# A nanobody against a Klebsiella FimD/PapC C-terminal domain

A tyrosine on one of the target's strands lay beneath the starting nanobody's CDR2 loop, surrounded by aromatic, aliphatic and polar side chains. The target was a FimD/PapC C-terminal domain-containing protein from Klebsiella. All structures and effects described here were computed from models of the interface, and none was measured.

Target sequence: MKISYQARQGYPLLITVTGAAHPLPFGTEVHDASGRTVGYVGQGGQIYARVEQVRGVLTVRAGEQSCRLAYVLSNGQAETLEQLSLRCE

Starting nanobody: QVQLQESGGGLVQAGGSLRLSCAASGSISSIYLVGWYRQAPGKQRELVAVIFEGIKSYADSVKGRFTISRDNAKNTVYLQMDSLRPEDTAVYYCNAHSLGGGGAKYWGQGTQVTVSS

Predicted starting complex, target first:
């Protein structure tokens, strides 16, 4: 019944961050490699993002702390929320 | 080409409740994340609540008192604010992110919430 002739773009991610010296503050912006805002730090320090590539790097900067989060999607399906655990580098 | 209109602000006594609405119109099929921000005089704008793919998240300062929700049939996102405190006094803005490259952000004009003691 529901037919979408407009393909969904991007891949929704829920990211658990490990290895951060301090919890990432709620509301901190998450950027892709081109500097575009693609998500935010949510409750519990998890990141909500939608990315256009099945692999890439996300950056979160919170005061003196900066996290580089490299990801590779296992499903690559736009309608499926992909949950990742990524180390803050 | 997204327009956001906030409503529901006003003056309320501490302990009271308000329900804010953010109605979206235009090219809204690509919106995947909606947030409520607030800005008090002399302070930076802060995120208070967000809804992303049905997942709801809140700043610690409002957790347990504020509830974000979405009515897809009305293209409207709500912020139910209970147990209001004077420190919740601010202009509240809704913000939407669209698909197609995470840079497209849309803001409403804001609605004033004033909580008297």
């Amino acid at each position: 019944m529901k037919i979408s002739y407009q393909a969904r773009q991007g891949y929704p991610l829920l990211i658990t961050v490990t290895g951060a010296a301090h919890p990432l503050p709620f509301g901190t912006e998450v950027h892709d490699a081109s500097g575009r805002t693609v998500g935010y730090v949510g409750q519990g320090g998890q990141i909500y993002a939608r990315v256009e590539q099945v692999r890439g790097v996300l950056t979160v900067r919170a005061g003196e702390q900066s996290c580089r989060l490299a990801y590779v999607l296992s499903n690559g399906q736009a309608e499926t929320l992909e949950q990742l655990s990524l180390r803050c580098e | 080409q997204v327009q956001l209109q906030e409503s529901g602000g006003g003056l309320v006594q501490a302990g009271g409740s308000l329900r804010l609405s953010c109605a979206a119109s235009g090219s809204i099929s690509s919106i995947y994340l909606v947030g409520w921000y607030r800005q008090a005089p002399g302070k930076q704008r802060e995120l208070v609540a967000v809804i992303f793919e049905g997942i709801k998240s809140y700043a610690d300062s409002v957790k347990g008192r504020f509830t974000i929700s979405r009515d897809n049939a009305k293209n409207t996102v709500y912020l139910q604010m209970d147990s209001l405190r004077p420190e919740d006094t601010a202009v509240y803005y809704c913000n939407a992110h669209s698909l197609g490259g995470g840079g497209a952000k849309y803001w409403g004009q804001g609605t004033q919430v004033t909580v008297s003691s």

Numbering runs sequentially along each chain and follows no antibody scheme. That tyrosine, target Y48, met binder V50, F52, I55 and S57. Nearby, target Y40 met binder L33, Y37 and H97, while target R50 formed a salt bridge with binder E53. Every swap was made in the binder, and each round was compared with the baseline, the best design up to that point.

## CDR2 beside target Y48 and Q43

Round 1 combined S57W, L99D and G103E, which were predicted to impair binding severely. Binder S57 had hydrogen-bonded to target Y48 and the backbone of Q43, and binder L99 had rested against target Q9 and R50. The variant could not be placed reliably, so the effect of a bulky ring could not be separated from that of the added charges.

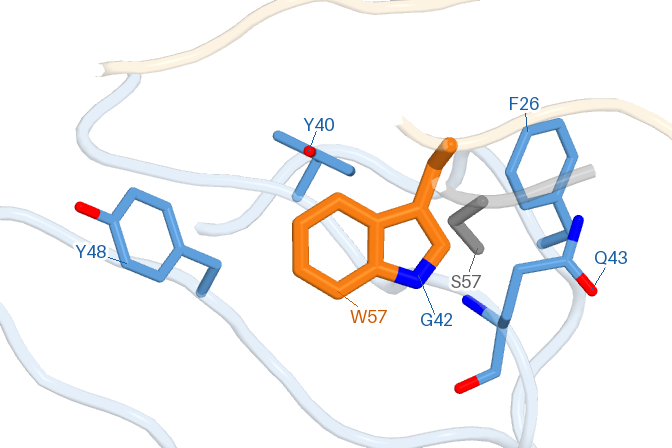
S57W near target Q43 and Y48, with the old side chain in gray, the new one in orange and target residues in blue. The close-ups each come from a single predicted structure, whose polar contacts are dashed; a bond that most other predictions lack is treated as absent in the text.

In round 2, L33F with S57I was predicted to be highly damaging. Both swaps added bulk, one against target Y40 and the other against Q43 and Y48. Crowding was a possible cause, but no dependable model of the complex emerged to show it.

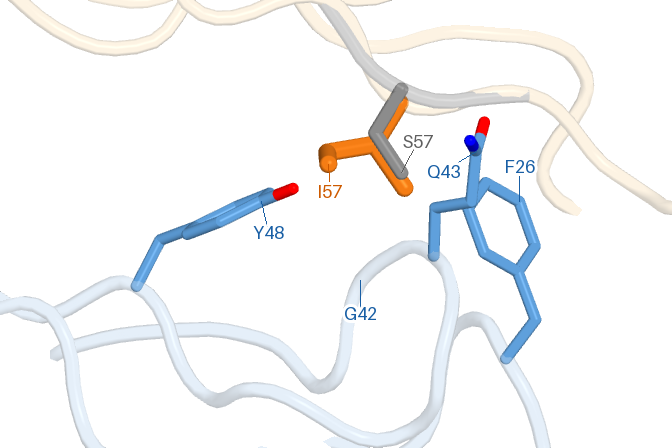
S57I near target Q43 and Y48, with the variant laid onto the earlier design's pose.

Round 3 made S57L alone, and predicted binding was essentially unchanged. Leucine gave up the serine's hydrogen bonds but still touched target Y48. The binder moved, bringing its L47 and V50 against target Y40 and drawing its F52 and E53 off target P12. The serine's bonds therefore seemed replaceable, though the baseline stayed as it was.

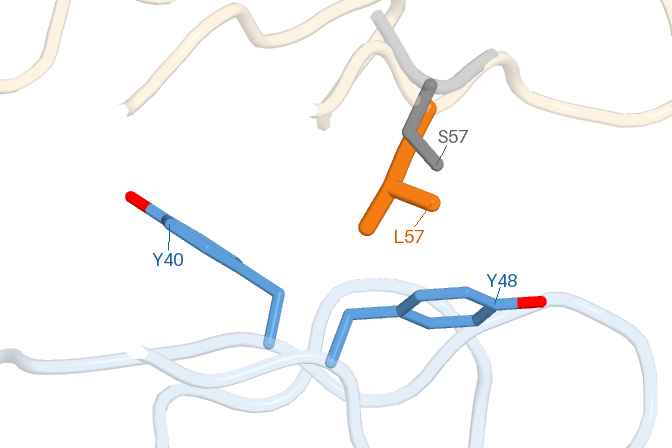
S57L near target Y40 and Y48, with the old binder laid onto the new pose.

## The loops around target R50 and P12

Round 4 brought L33H, L99G and G100A, a set predicted to be tolerated. Binder H33 still lay against target Y40. Position 99 lost most of its contact, but binder A100 reached target Q9, R50 and E52, and new backbone hydrogen bonds joined CDR3 to Q9 and R50. These gains may have offset the missing leucine, and the baseline was not replaced.

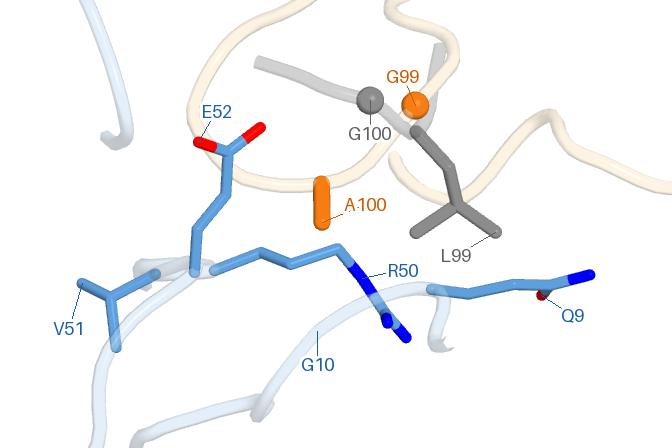
G100A and L99G near target Q9, R50 and E52.

F52L, the only swap in round 5, was predicted to destabilize the complex. Binder F52 had spanned target P12, Y48 and A49, whereas leucine no longer reached P12. Proline rings pair well with aromatic faces, and losing that pairing probably outweighed the new contacts from CDR3 to target E52 and T37.

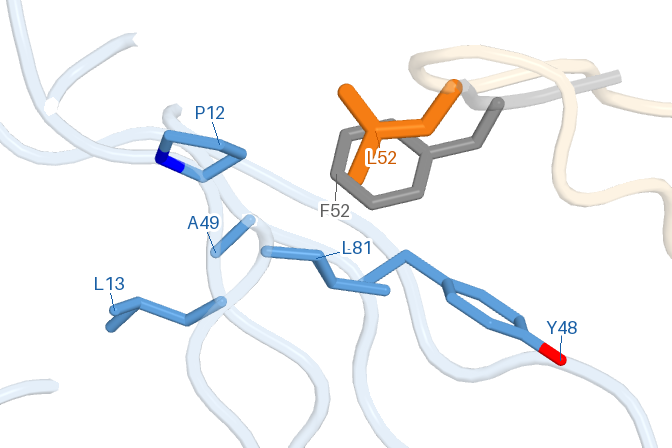
F52L near target P12, Y48 and A49.

With F52I, G101R and K105F in round 6, predicted binding was sharply reduced. The swaps removed both the ring at binder position 52 and the salt bridge from binder K105 to target E29. The model was too uncertain to apportion the loss.

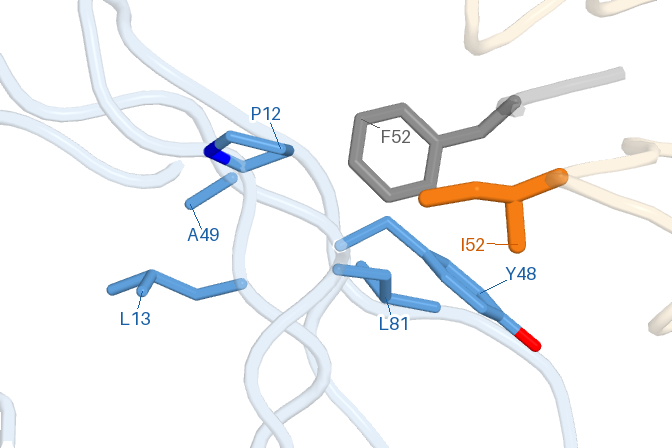
F52I near target P12, Y48 and A49.

Round 7 paired F52N with G102I and was predicted to destabilize the complex greatly. No credible binding arrangement was found. A small polar amide would be a poor cover for target P12, Y48 and A49, although isoleucine might also have restricted the glycine-rich CDR3.

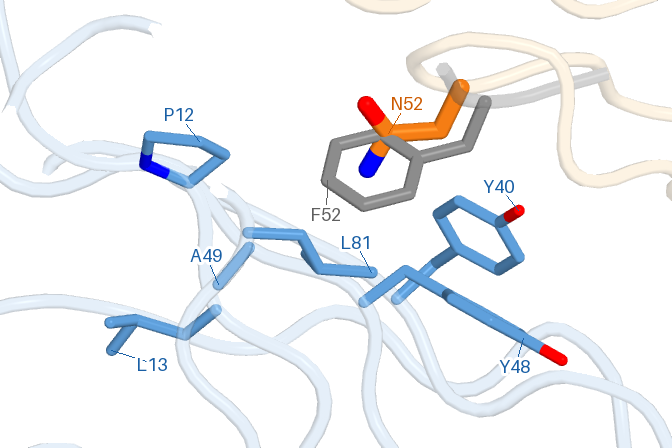
F52N near target P12, Y48 and A49.

In round 8, F52L, G101K and G102W were together predicted to impair binding. Binder L52 lay against target Y40 and A49, away from P12 and Y48, and binder E53 also left P12. The large new CDR3 side chains only grazed target R36, apparently offering little in return.

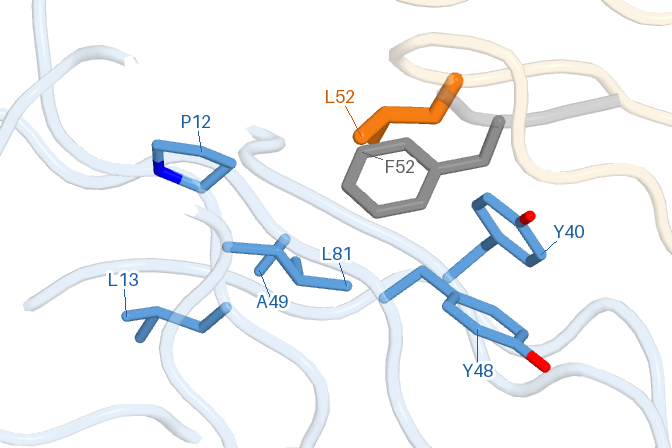
F52L near target P12, Y40, Y48 and A49.

## The polar margins of the site

Round 9 introduced S29N, E53S and Y58S, and predicted binding was reduced. Binder S29 had hydrogen-bonded to target Q6, and the backbone of binder Y58 to target Q43. Serine at position 53 could not keep the salt bridge to target R50, but without a trustworthy structure the cause remained open.

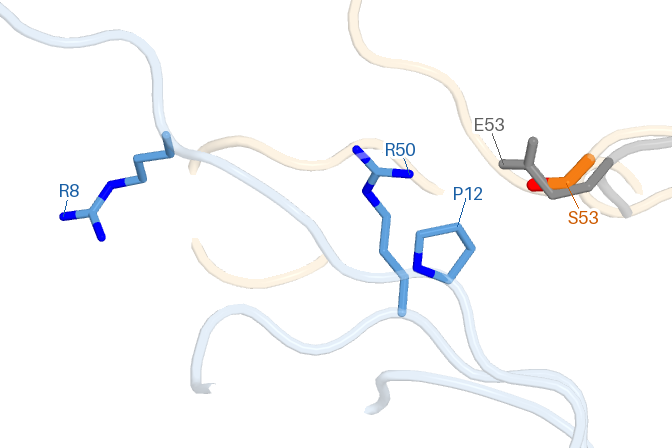
E53S near target R8, P12 and R50.

L99E and G101R, in round 10, were predicted to be tolerated and did not displace the baseline. Binder E99 formed a salt bridge with target R50 but also approached the negative charge of target E79, so attraction and repulsion may have cancelled. Binder R101 found no lasting partner.

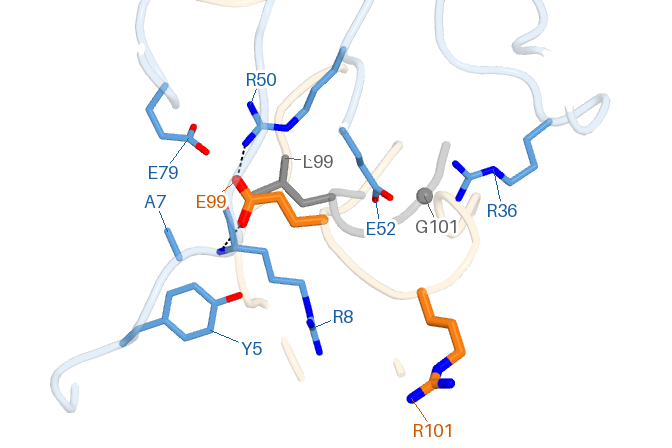
L99E and G101R near target R36, R50, E52 and E79.

After L33V, I55L and G101I in round 11, predicted binding was about the same, and the set was not kept. Binder V33 and L55 maintained the contacts with target Y40 and Y48, respectively. The binder settled differently, its I101 reaching target R36 and E52 while its H97 lost hold of Y40, in what looked like an even trade.

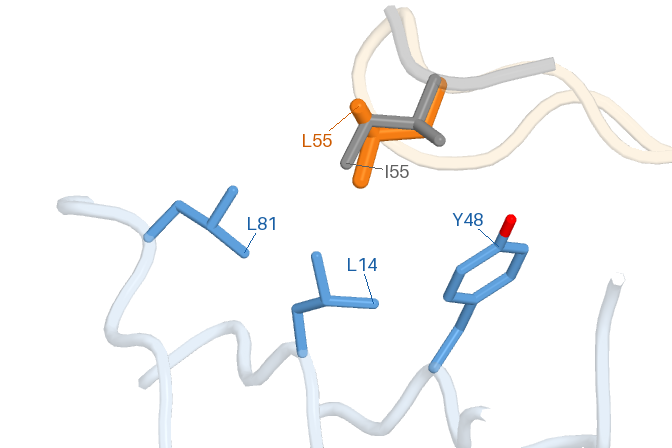
I55L near target L14, Y48 and L81.

Round 12 combined S57N, L99F and G103A, which were predicted to be damaging. Binder N57 hydrogen-bonded to target Y40 and Y48, and binder F99 spread across target Q9, G10 and R50 through E52. Meanwhile binder H97 left Y40 and binder K105 left target T37. The former loss had been tolerated in round 11, so the contacts did not fully explain the decline.

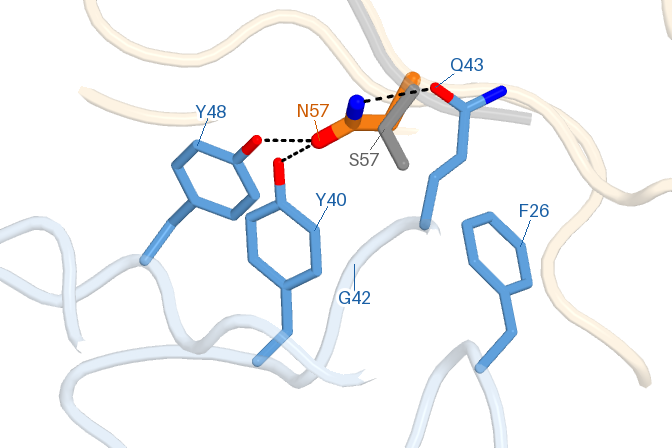
S57N near target Y40, Q43 and Y48.

Y32Q, E53D and Y58R, in round 13, were predicted to impair binding heavily. Binder Y32 and E53 had both engaged target R50, and the swaps took away the ring of one and shortened the other. The complex could not be modelled with confidence, leaving no single swap to blame.

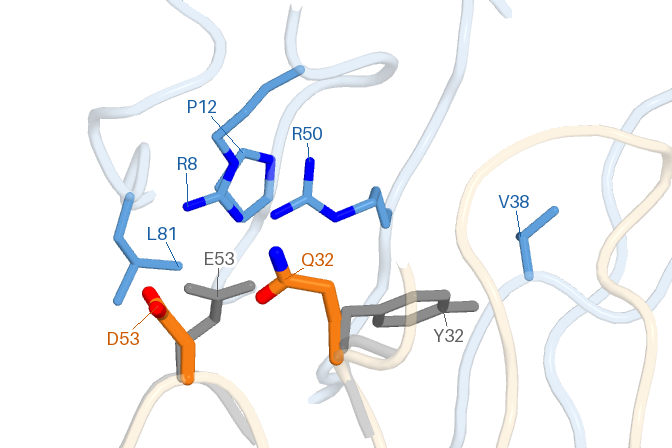
E53D and Y32Q near target P12, V38 and R50, with the variant laid onto the earlier design's pose.

## The target L14 patch and the T37 edge

Round 14 joined I55L to S57G, and the pair was predicted to improve binding. Binder L55 touched target L14 as well as Y48. Glycine shed the serine's hydrogen bonds, but the backbone of neighbouring binder K56 now bonded to Y48, and binder V50 reached target F26. Since I55L had appeared in a neutral set earlier, glycine may have helped the loop settle, though neither swap was tested alone. This design became the baseline.

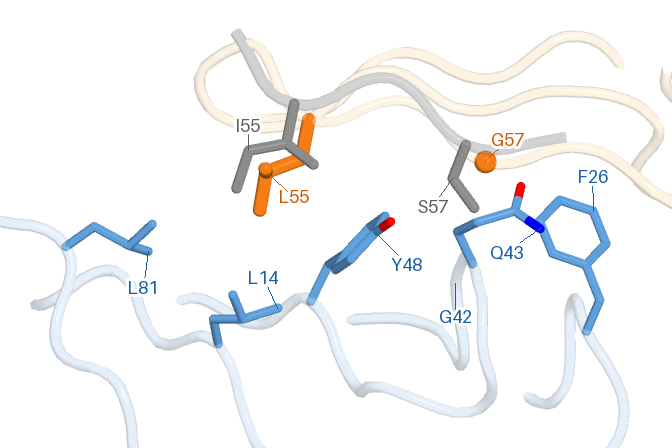
S57G and I55L near target L14, F26, Q43 and Y48.

G103N, made alone in round 15, was predicted to stabilize the complex. The glycine had only brushed target R36 and T37, whereas asparagine hydrogen-bonded to the T37 backbone. The binder also repositioned, bringing its L55 to target L81, its K63 to target Q43 and its L99 to target V38, while its Y37 lost the bond to target Y40. The benefit may have come from this reseating as much as from the amide's bond. The swap was carried forward.

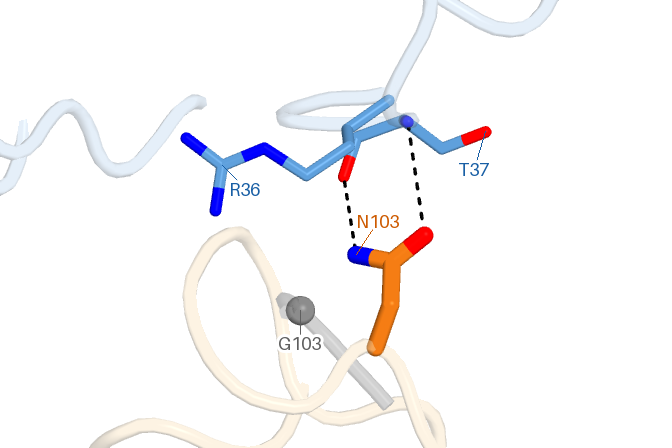
G103N near target R36 and T37.

## The target R50 flank and the Y40 strand

For I31L, F52L and G102N in round 16, predicted binding was greatly reduced. Binder F52 had by then been touching target R50 along with P12, Y48 and A49, while the other positions had made little contact. No reliable complex was obtained, but the outcome agreed with every earlier loss of that ring.

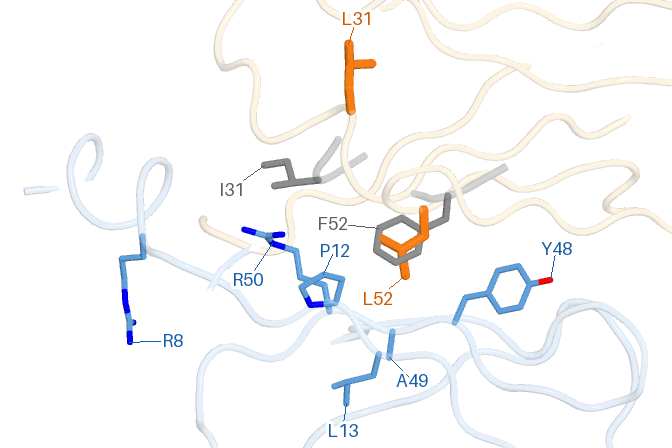
F52L and I31L near target P12, Y48, A49 and R50.

Round 17 isolated I31L, which was predicted to be damaging. Neither isoleucine nor leucine touched the target consistently, so the effect was presumably indirect, perhaps through the shape of CDR1. The binder shifted, its L33 gaining target G39 and Y48, its L99 leaving target V38 and Y40, and its K63 leaving target Q43.

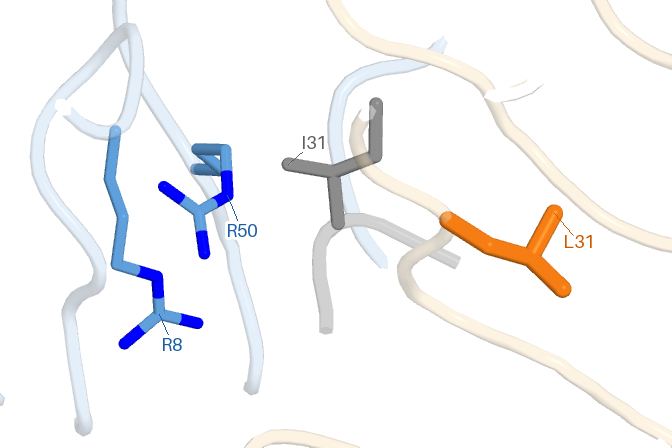
I31L near target R8 and R50.

In round 18, I31S, E53L and K56T were predicted to be advantageous. Binder S31 touched target R50, which isoleucine had not done steadily. Binder E53 no longer had its salt bridge in the baseline, and leucine offered a nonpolar surface to target P12, plausibly a better match. Binder T56 preserved the backbone bond to target Y48. Credit could not be divided, and all three swaps entered the baseline.

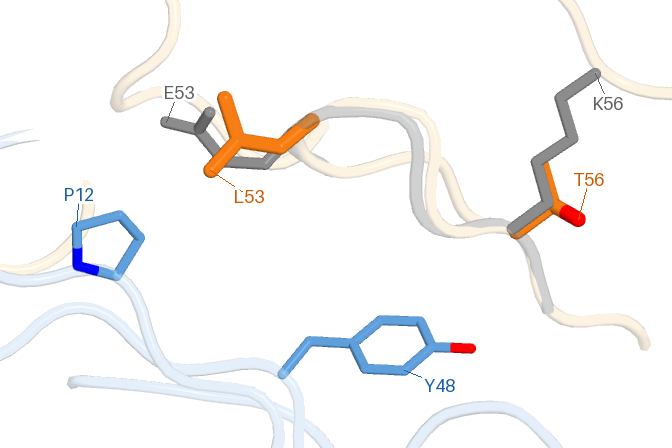
K56T and E53L near target P12 and Y48.

Round 19 made L99E alone, and it was predicted to impair binding. Binder L99 had lain along target V38, G39 and Y40, with a backbone hydrogen bond to R50. Glutamate merely skimmed target R8 and E52, and as the binder moved, its L33 left Y40 and its F52 left target A49. Unlike in round 10, the swap gave up contact with the Y40 strand and earned no salt bridge, which may explain the difference.

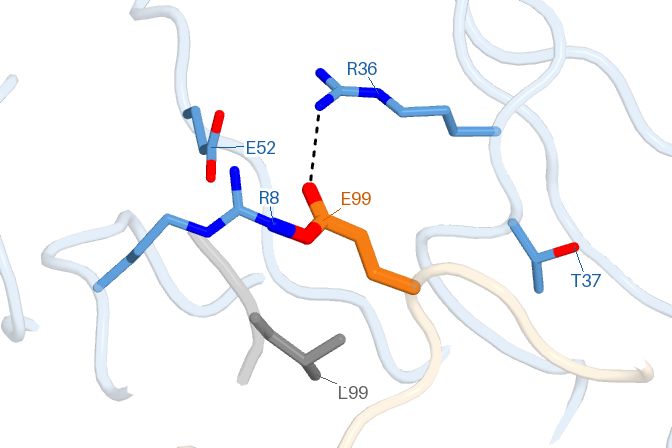
L99E near target R8, T37 and E52, with the old binder laid onto the new pose.

## The whole interface

The best design was the baseline from round 18, carrying I31S, E53L, I55L, K56T, S57G and G103N. Its interface was modelled with confidence, and its predicted binding was greatly improved over the start.

Final nanobody: QVQLQESGGGLVQAGGSLRLSCAASGSISSSYLVGWYRQAPGKQRELVAVIFLGLTGYADSVKGRFTISRDNAKNTVYLQMDSLRPEDTAVYYCNAHSLGGGNAKYWGQGTQVTVSS

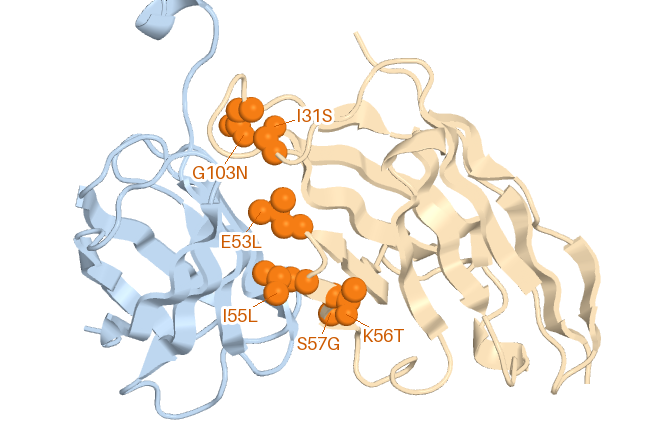
The final complex, with the target in pale blue, the binder in pale orange and side chains that differ from the start as orange spheres.

The predictions favored a largely nonpolar CDR2. Its clearest requirement was phenylalanine at binder position 52, covering target P12, Y48 and A49. Around it, binder L53 met target P12, binder L55 met target L14, Y48 and L81, and binder L47, V50 and A59 covered target F26. The backbones of binder residues 56 and 58 bonded to target Y48 and Q43, with glycine between them in the best design.

Along the target's Y40 strand, the models favored keeping binder L33, H97 and L99, with binder K105 paired to target E29 and a small S31 beside target R50. Asparagine at binder position 103 was favored too, although its bond to target T37 was not evident in the final model.

The predictions argued against replacing binder F52 with an aliphatic or small polar residue, against leucine at position 31, and against glutamate at position 99 once that residue lay along the Y40 strand. Tryptophan or isoleucine at position 57 and large side chains at 101 and 102 never appeared in a design with improved predicted binding, though they were tested only alongside other swaps.